# A nanobody against a Legionellales BON domain

The surface this nanobody covers is made of a helix, a short loop and the edge of a neighbouring strand. The helix displays acidic and small polar side chains, while the loop and strand expose backbone groups available for hydrogen bonding. The target is a BON domain-containing protein from Legionellales, and the sequence may be just one domain of it.

Target: MKYIILICSIGLFLSSCQRLNSPDFFNLTPGDNVITQRVQTAFAQTPRLEKAPIDVSVEHGIVSLSGFVKTIRQSDTAESVATQVEGVKQVENNLIVRK

Starting nanobody: QVQLQESGGGLVQAGGSLRLSCAASGGPLIKYVMAWFRQAPGKAREFAAGITPSSRRTDYEDSVKGRFTISRDNAKNTMYLQMNSLKPEDTAVYYCAAKRYSDGESLSDEEPYEYWGKGTQVTVSS

Predicted starting complex, target first:
């Protein structure tokens, strides 16, 4: 009984050490999944981009935009909005402009 | 505050080439449209070339089109101007400039550019 409780206590202590050294606690840069969600949210909040079928892919802070927009202005707007998102290091604008 | 510094200017014979660099500090260039402007002696400063953050769009003044190539490397926080087939008329102080990319459909209008380098002299001899 007592010696089983001691084993559990040691296990909890090791878990606490890992939590203190967590990379997420000291990481001030958002991960790629967070950047993707923020870019998609920013596009949804941008009236000029309403219903534009834009695909967003992020790797190592590089945002790739693909899909279709109707005007060059929409393409520029999508790129501009993406560059304002925290953690974005570069934007690759592969949008196809088609009326 | 973004600060811009040009380099690579100098004296070159007509028909020669130069490559200008514009290094940025104080912030990432990814948020900015970048451009080169030039000012010949006794003339107003004029647009030479411009480029969007992704390099998707570029624009050139007609007199340099086909001879000058603007580019950028956002990872190095630097913009470039490759100048080929140089003419005496290209003699000017060349300035790099940056503006926020939020409403900038035109790359060539000087007024919206917020940040400017001090310029680098390019002299093309006959």
């Amino acid at each position: 009984m007592k010696y089983i409780i001691l084993i559990c206590s040691i296990g909890l202590f090791l878990s606490s050490c890992q939590r203190l050294n967590s990379p997420d606690f000291f990481n001030l840069t958002p991960g790629d999944n967070v950047i993707t969600q923020r870019v998609q949210t920013a596009f949804a909040q941008t009236p000029r981009l309403e219903k534009a079928p834009i695909d967003v892919s992020v790797e190592h802070g590089i945002v790739s935009l693909s899909g279709f927009v109707k005007t060059i202005r929409q393409s520029d707007t999508a790129e501009s909005v993406a560059t304002q998102v925290e953690g974005v290091k570069q934007v690759e604008n592969n949008l196809i402009v088609r009326k | 505050q973004v600060q811009l510094q040009e380099s690579g200017g100098g004296l070159v014979q007509a028909g020669g080439s130069l490559r200008l660099s514009c290094a940025a500090s104080g912030g990432p260039l990814i948020k900015y449209v970048m451009a080169w402007f030039r000012q010949a002696p006794g003339k107003a400063r004029e647009f030479a070339a411009g480029i969007t953050p992704s390099s998707r769009r570029t624009d050139y003044e007609d007199s340099v089109k086909g001879r000058f190539t603007i580019s950028r490397d956002n990872a190095k926080n630097t913009m470039y101007l490759q100048m080929n087939s140089l003419k005496p008329e290209d003699t000017a102080v060349y300035y790099c400039a940056a503006k926020r990319y939020s409403d900038g459909e035109s790359l060539s209008d000087e007024e919206p550019y917020e940040y400017w380098g001090k310029g680098t002299q390019v002299t093309v001899s006959s």

Every structure here is computed, and every verdict on binding is a prediction drawn from a modelled interface, with nothing measured. Residues are numbered sequentially along each chain, without an antibody numbering scheme. Each candidate makes one mutation in the best design so far and is compared with that design.

## CDR1 and the target's loop

The first candidate has threonine in place of Ile30, and it ranks higher. Isoleucine lies against the target's Thr83, Lys89 and Gln90. Threonine keeps the Gln90 contact and hydrogen-bonds to the backbone of Lys89, which a hydrocarbon side chain cannot do. Next door, the binder's Lys31 gains bonds to the target backbone at Thr83 and Val88. These polar links seem to outweigh small losses at the binder's Ser54 and Tyr101, and Thr30 is carried forward.

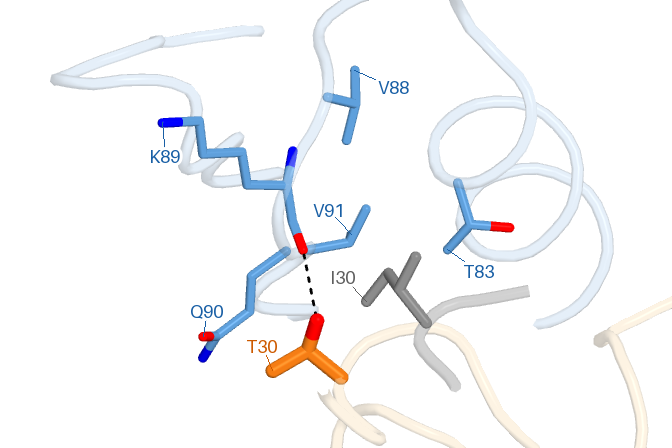
Threonine in place of Ile30 near the target's Thr83, Lys89 and Gln90, with the old side chain gray, the new one orange and target residues blue. Dashes in these pictures mark polar contacts in a single prediction; a bond that most other predictions lack is treated as absent in the text.

## CDR2 between strand and helix

With glycine in place of Arg56, the nanobody is far less likely to bind, by the model. Arginine rests on the target's Asn93 and hydrogen-bonds to its side chain and to the backbones of Asn93 and Leu95. The glycine variant finds no reliable placement, plausibly because it loses this reach and makes CDR2 more flexible.

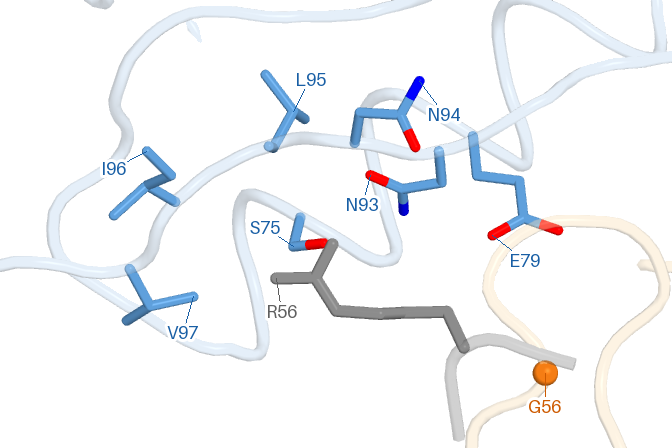
Glycine in place of Arg56, overlaid on the earlier design's pose near the target's Asn93 and Leu95.

Lysine in place of Arg56 is predicted to be helpful. It still lies along the target's Asn93 and bonds to the Leu95 backbone, but gives up arginine's bonds to Asn93. Those bonds appear dispensable when a long, positive side chain remains, although the contacts do not explain the gain. Lys56 joins the best design so far.

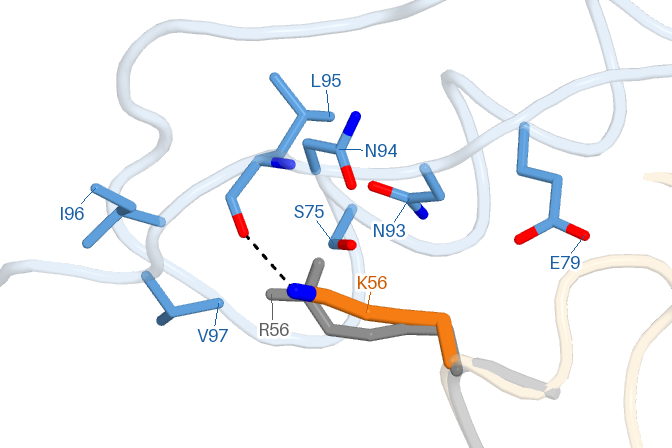
Lysine in place of Arg56 beside the target's Asn93 and Leu95.

Asparagine in place of Thr52 ranks much lower. Threonine only grazes the target's Glu79, whereas asparagine hydrogen-bonds to it. Meanwhile, the binder's Lys31 loses its bond to the backbone of the target's Thr83. The new bond may not repay the cost of taking an amide out of water, and Thr52 stays.

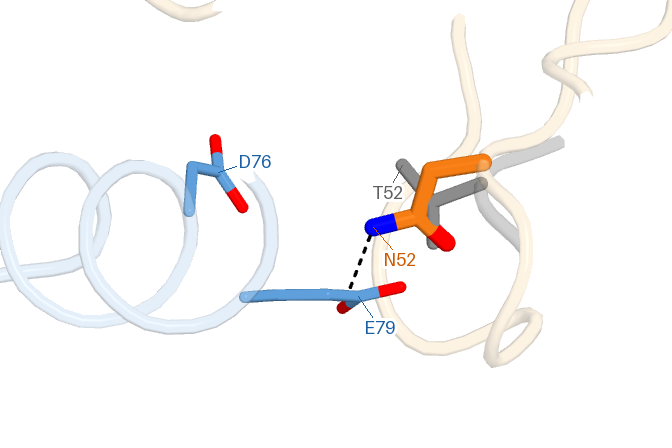
Asparagine in place of Thr52 near the target's Asp76 and Glu79.

Putting leucine in place of Arg57 is predicted to be very harmful. Arginine sits against Asp76 of the target helix and forms a salt bridge with it. Leucine offers that carboxylate no partner, and the complex can no longer be modelled with confidence. The charge pair probably helps anchor CDR2, so Arg57 remains.

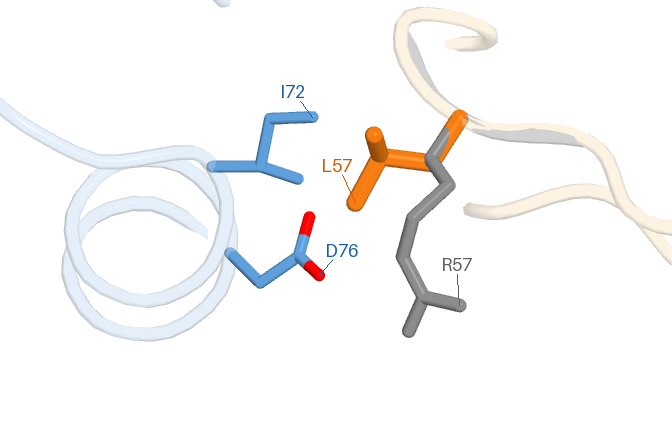
Leucine in place of Arg57, overlaid on the earlier design's pose by the target's Ile72 and Asp76.

## CDR3 on the helix face

Phenylalanine in place of Tyr101 makes the design more likely to bind, by the model. In the best design so far, tyrosine covers the target's Glu79 and Ser80 and bonds to Gln84 through its own backbone, leaving its hydroxyl without a target partner. Phenylalanine loses that bond but extends the packing to Asp76. The plain ring may settle more easily on the helix, and it is kept.

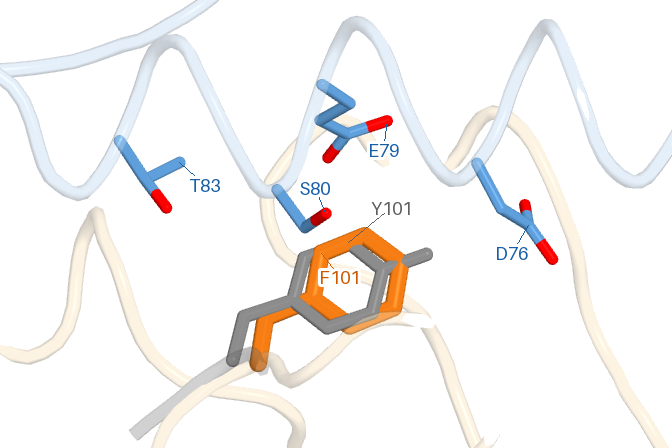
Phenylalanine in place of Tyr101 by the target's Asp76, Glu79 and Ser80.

The candidate with isoleucine in place of Phe101 ranks far lower. It still touches the target's Glu79 and Ser80, but trades Asp76 for Thr83. Both side chains are hydrophobic, so shape is the likely difference: a flat ring can spread along the helix as a short, branched chain cannot. Phe101 stays.

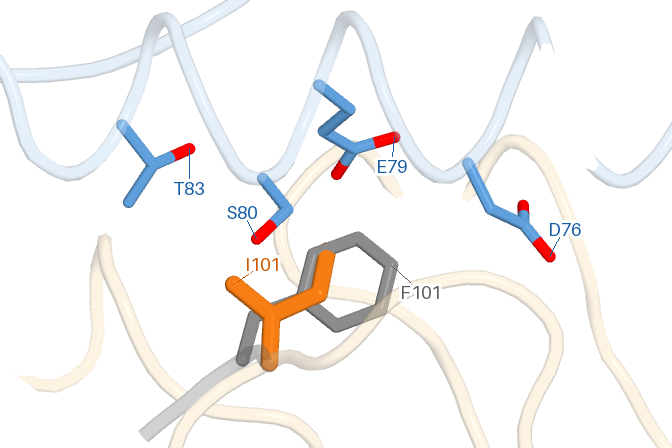
Isoleucine in place of Phe101 near the target's Asp76, Glu79, Ser80 and Thr83.

## The CDR2 turn and CDR3 around the helix

Histidine in place of Ser54 is predicted to be strongly harmful. Serine hydrogen-bonds to the target's Glu79 through both its backbone and its hydroxyl, while nestling against Glu92 and Asn93. With histidine, no dependable binding arrangement emerges. The ring is probably too large for this spot between helix and strand, and serine is retained.

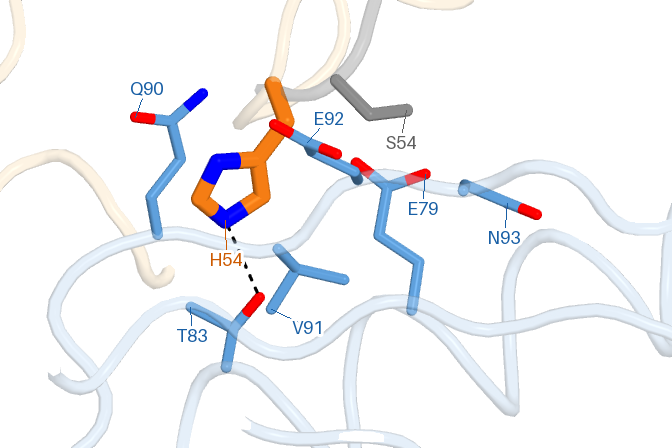
Histidine in place of Ser54 near the target's Glu79, Glu92 and Asn93.

Proline in place of Asp103 ranks lower. The binder's aspartate forms salt bridges with the target's Arg48 and Arg73, and both touches and hydrogen-bonds to Thr77. Proline contacts Thr77 and Ser80 but makes none of these polar links. Losing the charge that matches this basic patch is the likely cost, so Asp103 remains.

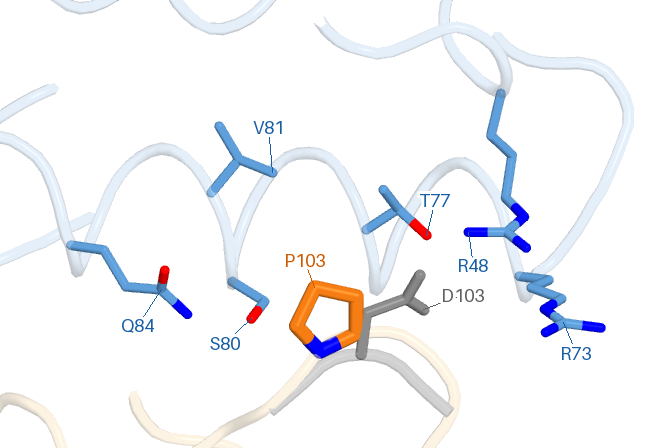
Proline in place of Asp103 near the target's Arg48, Arg73, Thr77 and Ser80.

With alanine in place of Ser54, the design is less likely to bind, by the model. Alanine preserves the backbone bond to the target's Glu79 and the packing on Glu92 and Asn93. Only the side-chain bond to Glu79 disappears, which suggests that the hydroxyl contributes something beyond a good fit. Ser54 stays.

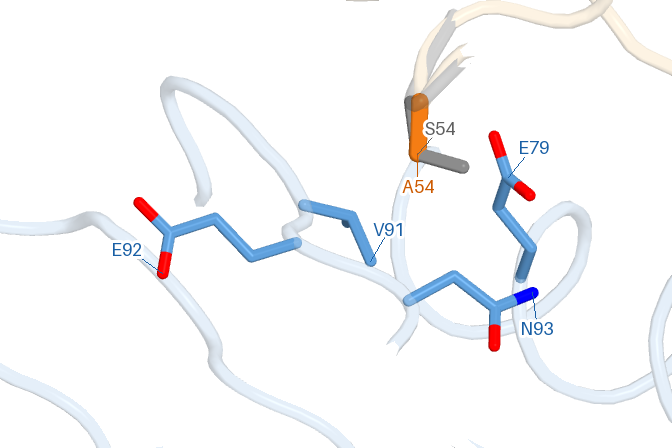
Alanine in place of Ser54 beside the target's Glu79, Glu92 and Asn93.

Glutamine in place of Lys56 is predicted to be harmful. Like lysine, it lies on the target's Asn93 and bonds to the Leu95 backbone, and it adds a hydrogen bond to Ser75. The contacts alone do not account for the drop. A positive charge may be useful this close to the target's Glu79, and lysine is retained.

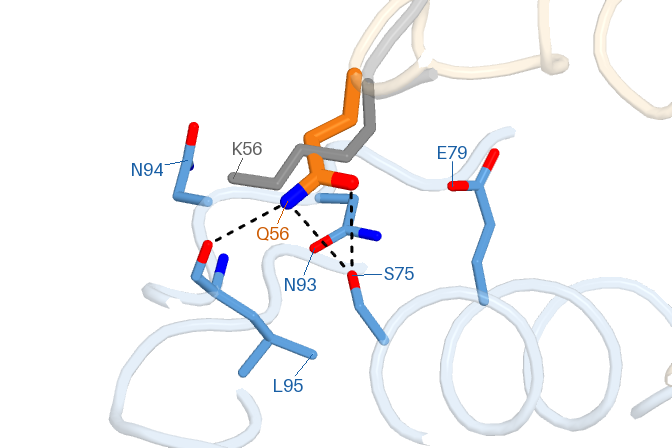
Glutamine in place of Lys56 near the target's Ser75, Asn93 and Leu95.

Leucine in place of Thr52 is predicted to be harmless, ranking about level. It turns a glancing contact with the target's Glu79 into real packing, and the binder's Asp103 gains a backbone bond to the target's Ser80. Since leucine fits, size alone is unlikely to explain the asparagine result. With no clear gain, Thr52 stays.

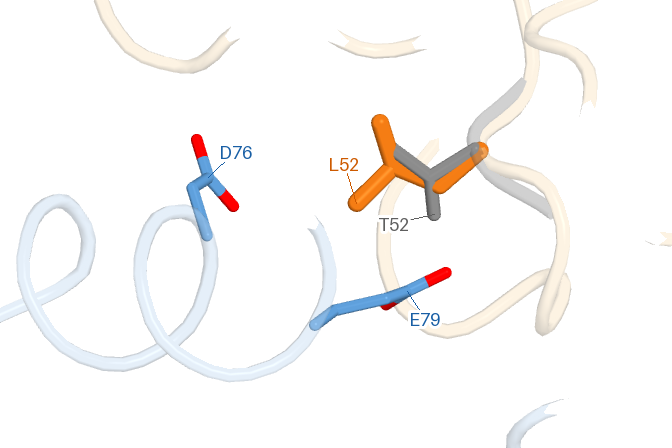
Leucine in place of Thr52 near the target's Asp76 and Glu79.

A candidate with leucine in place of Ser102 ranks higher. Serine hardly reaches the target's Ser80, and leucine only brushes Ser80 and Gln84. However, its neighbours in CDR3, Phe101 and Asp103, both gain backbone hydrogen bonds to the target's Ser80. The benefit therefore looks indirect, perhaps a better seating of the loop. Leu102 is carried forward.

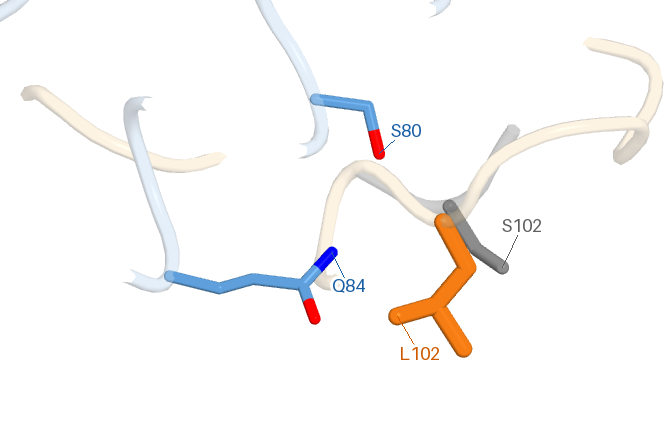
Leucine in place of Ser102 by the target's Ser80 and Gln84.

## CDR2 around the target's Glu79

Valine in place of Ser54 leaves the nanobody much less likely to bind, by the model. Serine's bonds to the target's Glu79 give way to a complex with no trustworthy geometry. Valine lacks the hydroxyl, as alanine does, and its branches probably also crowd the space beside the target's Glu92 and Asn93. It is discarded.

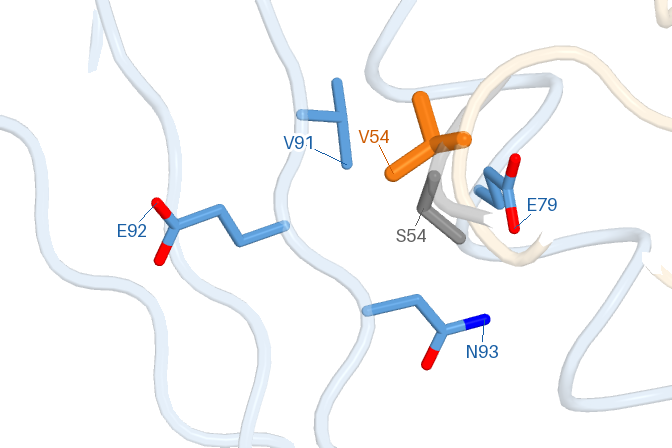
Valine in place of Ser54 near the target's Glu79, Glu92 and Asn93.

Asparagine in place of Thr52, now in a design carrying Phe101 and Leu102, ranks far lower. Once more a faint contact with the target's Glu79 becomes a hydrogen bond, and this time the binder's Ser54 loses its packing on the target's Glu92. The amide may disturb the way the loops sit, though the contacts leave the size of the penalty unexplained. Thr52 is kept.

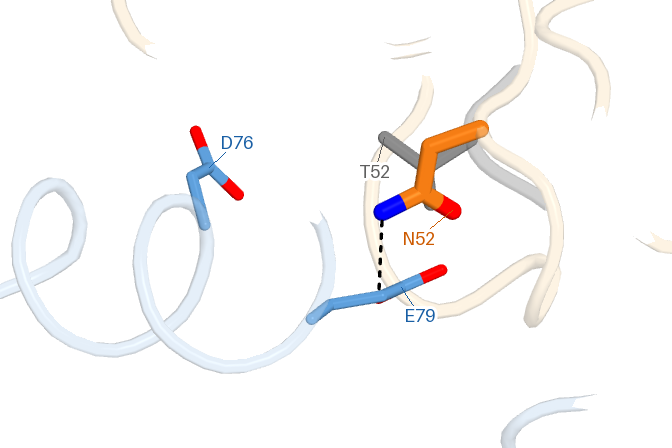
Asparagine in place of Thr52 beside the target's Asp76 and Glu79.

Arginine in place of Ser54 is predicted to be severely harmful. In principle it could pair with the target's Glu79 or Glu92, both of which serine contacts, yet no convincing complex forms. A complementary charge is presumably of little use where the side chain has no room. Serine remains.

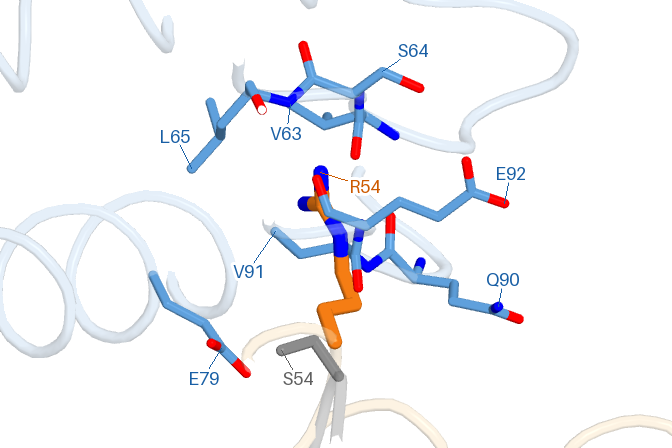
Arginine in place of Ser54, overlaid on the earlier design's pose near the target's Glu79, Val91 and Glu92.

Histidine in place of Ser54, this time alongside Leu102, ranks much lower. Here it does find a pose, packing on the target's Glu79, Gln90 and Val91 and hydrogen-bonding to Thr83 and the Val91 backbone. Its own backbone still bonds to Glu79, but the side-chain bond is gone. The binder's Lys56, Arg57 and Asp103 gain contacts, while Thr30 loses its hold on the target's Lys89 and Gln90. Fitting the ring seems to displace CDR1, and Ser54 stays.

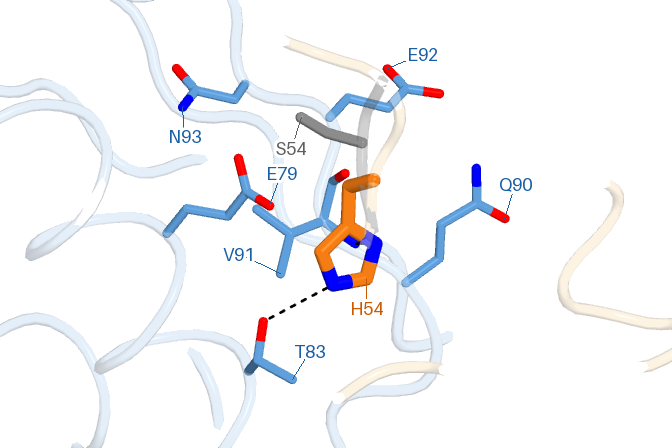
Histidine in place of Ser54 among the target's Glu79, Thr83, Gln90 and Val91.

## CDR1 at the edge of the strand

Isoleucine in place of Thr30 restores the starting residue and is predicted to be very harmful. It spreads over the target's Thr83, Val88, Lys89 and Gln90 but cannot bond to the Lys89 backbone. The binder's Lys31 also loses its bond to the target's Val88 backbone and its packing on Thr83 and Lys89. Some added CDR2 contacts apparently fail to compensate, so Thr30 remains.

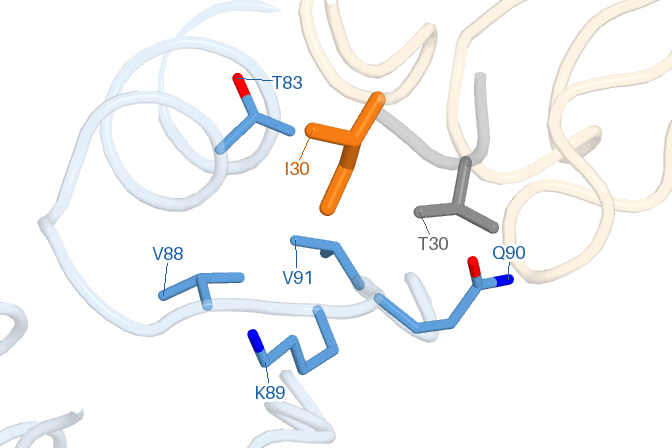
Isoleucine in place of Thr30 near the target's Thr83, Val88, Lys89 and Gln90.

## The whole interface

The best design overall carries Thr30, Lys56, Phe101 and Leu102. It ranks far higher than the starting nanobody, and its interface is predicted with confidence.

Final nanobody: QVQLQESGGGLVQAGGSLRLSCAASGGPLTKYVMAWFRQAPGKAREFAAGITPSSKRTDYEDSVKGRFTISRDNAKNTMYLQMNSLKPEDTAVYYCAAKRFLDGESLSDEEPYEYWGKGTQVTVSS

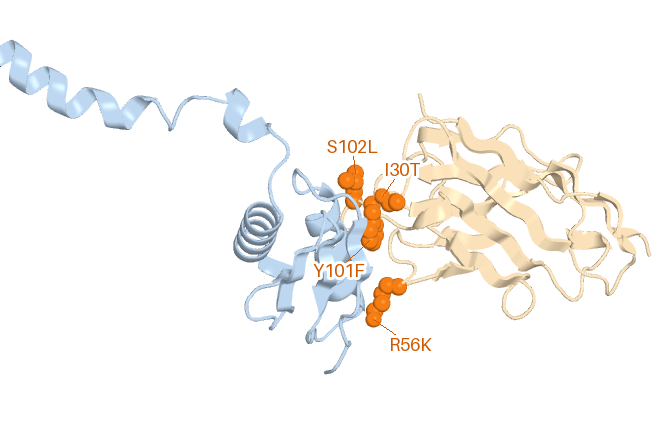
The final complex, with the target pale blue, the binder pale orange and the side chains that differ from the start as orange spheres.

Along the target's helix, the predictions favor matched charges on either side of a flat ring. Binder Arg57 pairs with the target's Asp76, and binder Asp103 with its Arg48 and Arg73. Phe101 lies over the target's Asp76, Glu79 and Ser80, while Leu102 seems to help the CDR3 backbone bond to Ser80.

At the target's loop and strand, the predictions favor hydrogen-bonding side chains of the right length. Binder Thr30 reaches the backbone of Lys89, and binder Lys31, never itself mutated, reaches that of Val88. Position 56 does best with lysine, stretching past the target's Asn93 to Leu95. Position 54 calls for serine, small enough to fit and able to bond to the target's Glu79.

The binder changes to avoid, by the model, are bulk or loss of the hydroxyl at 54, loss of charge at 56, 57 or 103, isoleucine at 30 or 101, and asparagine at 52. An added contact is no assurance of a better prediction, especially when it comes at the expense of a neighbour's hold on the target.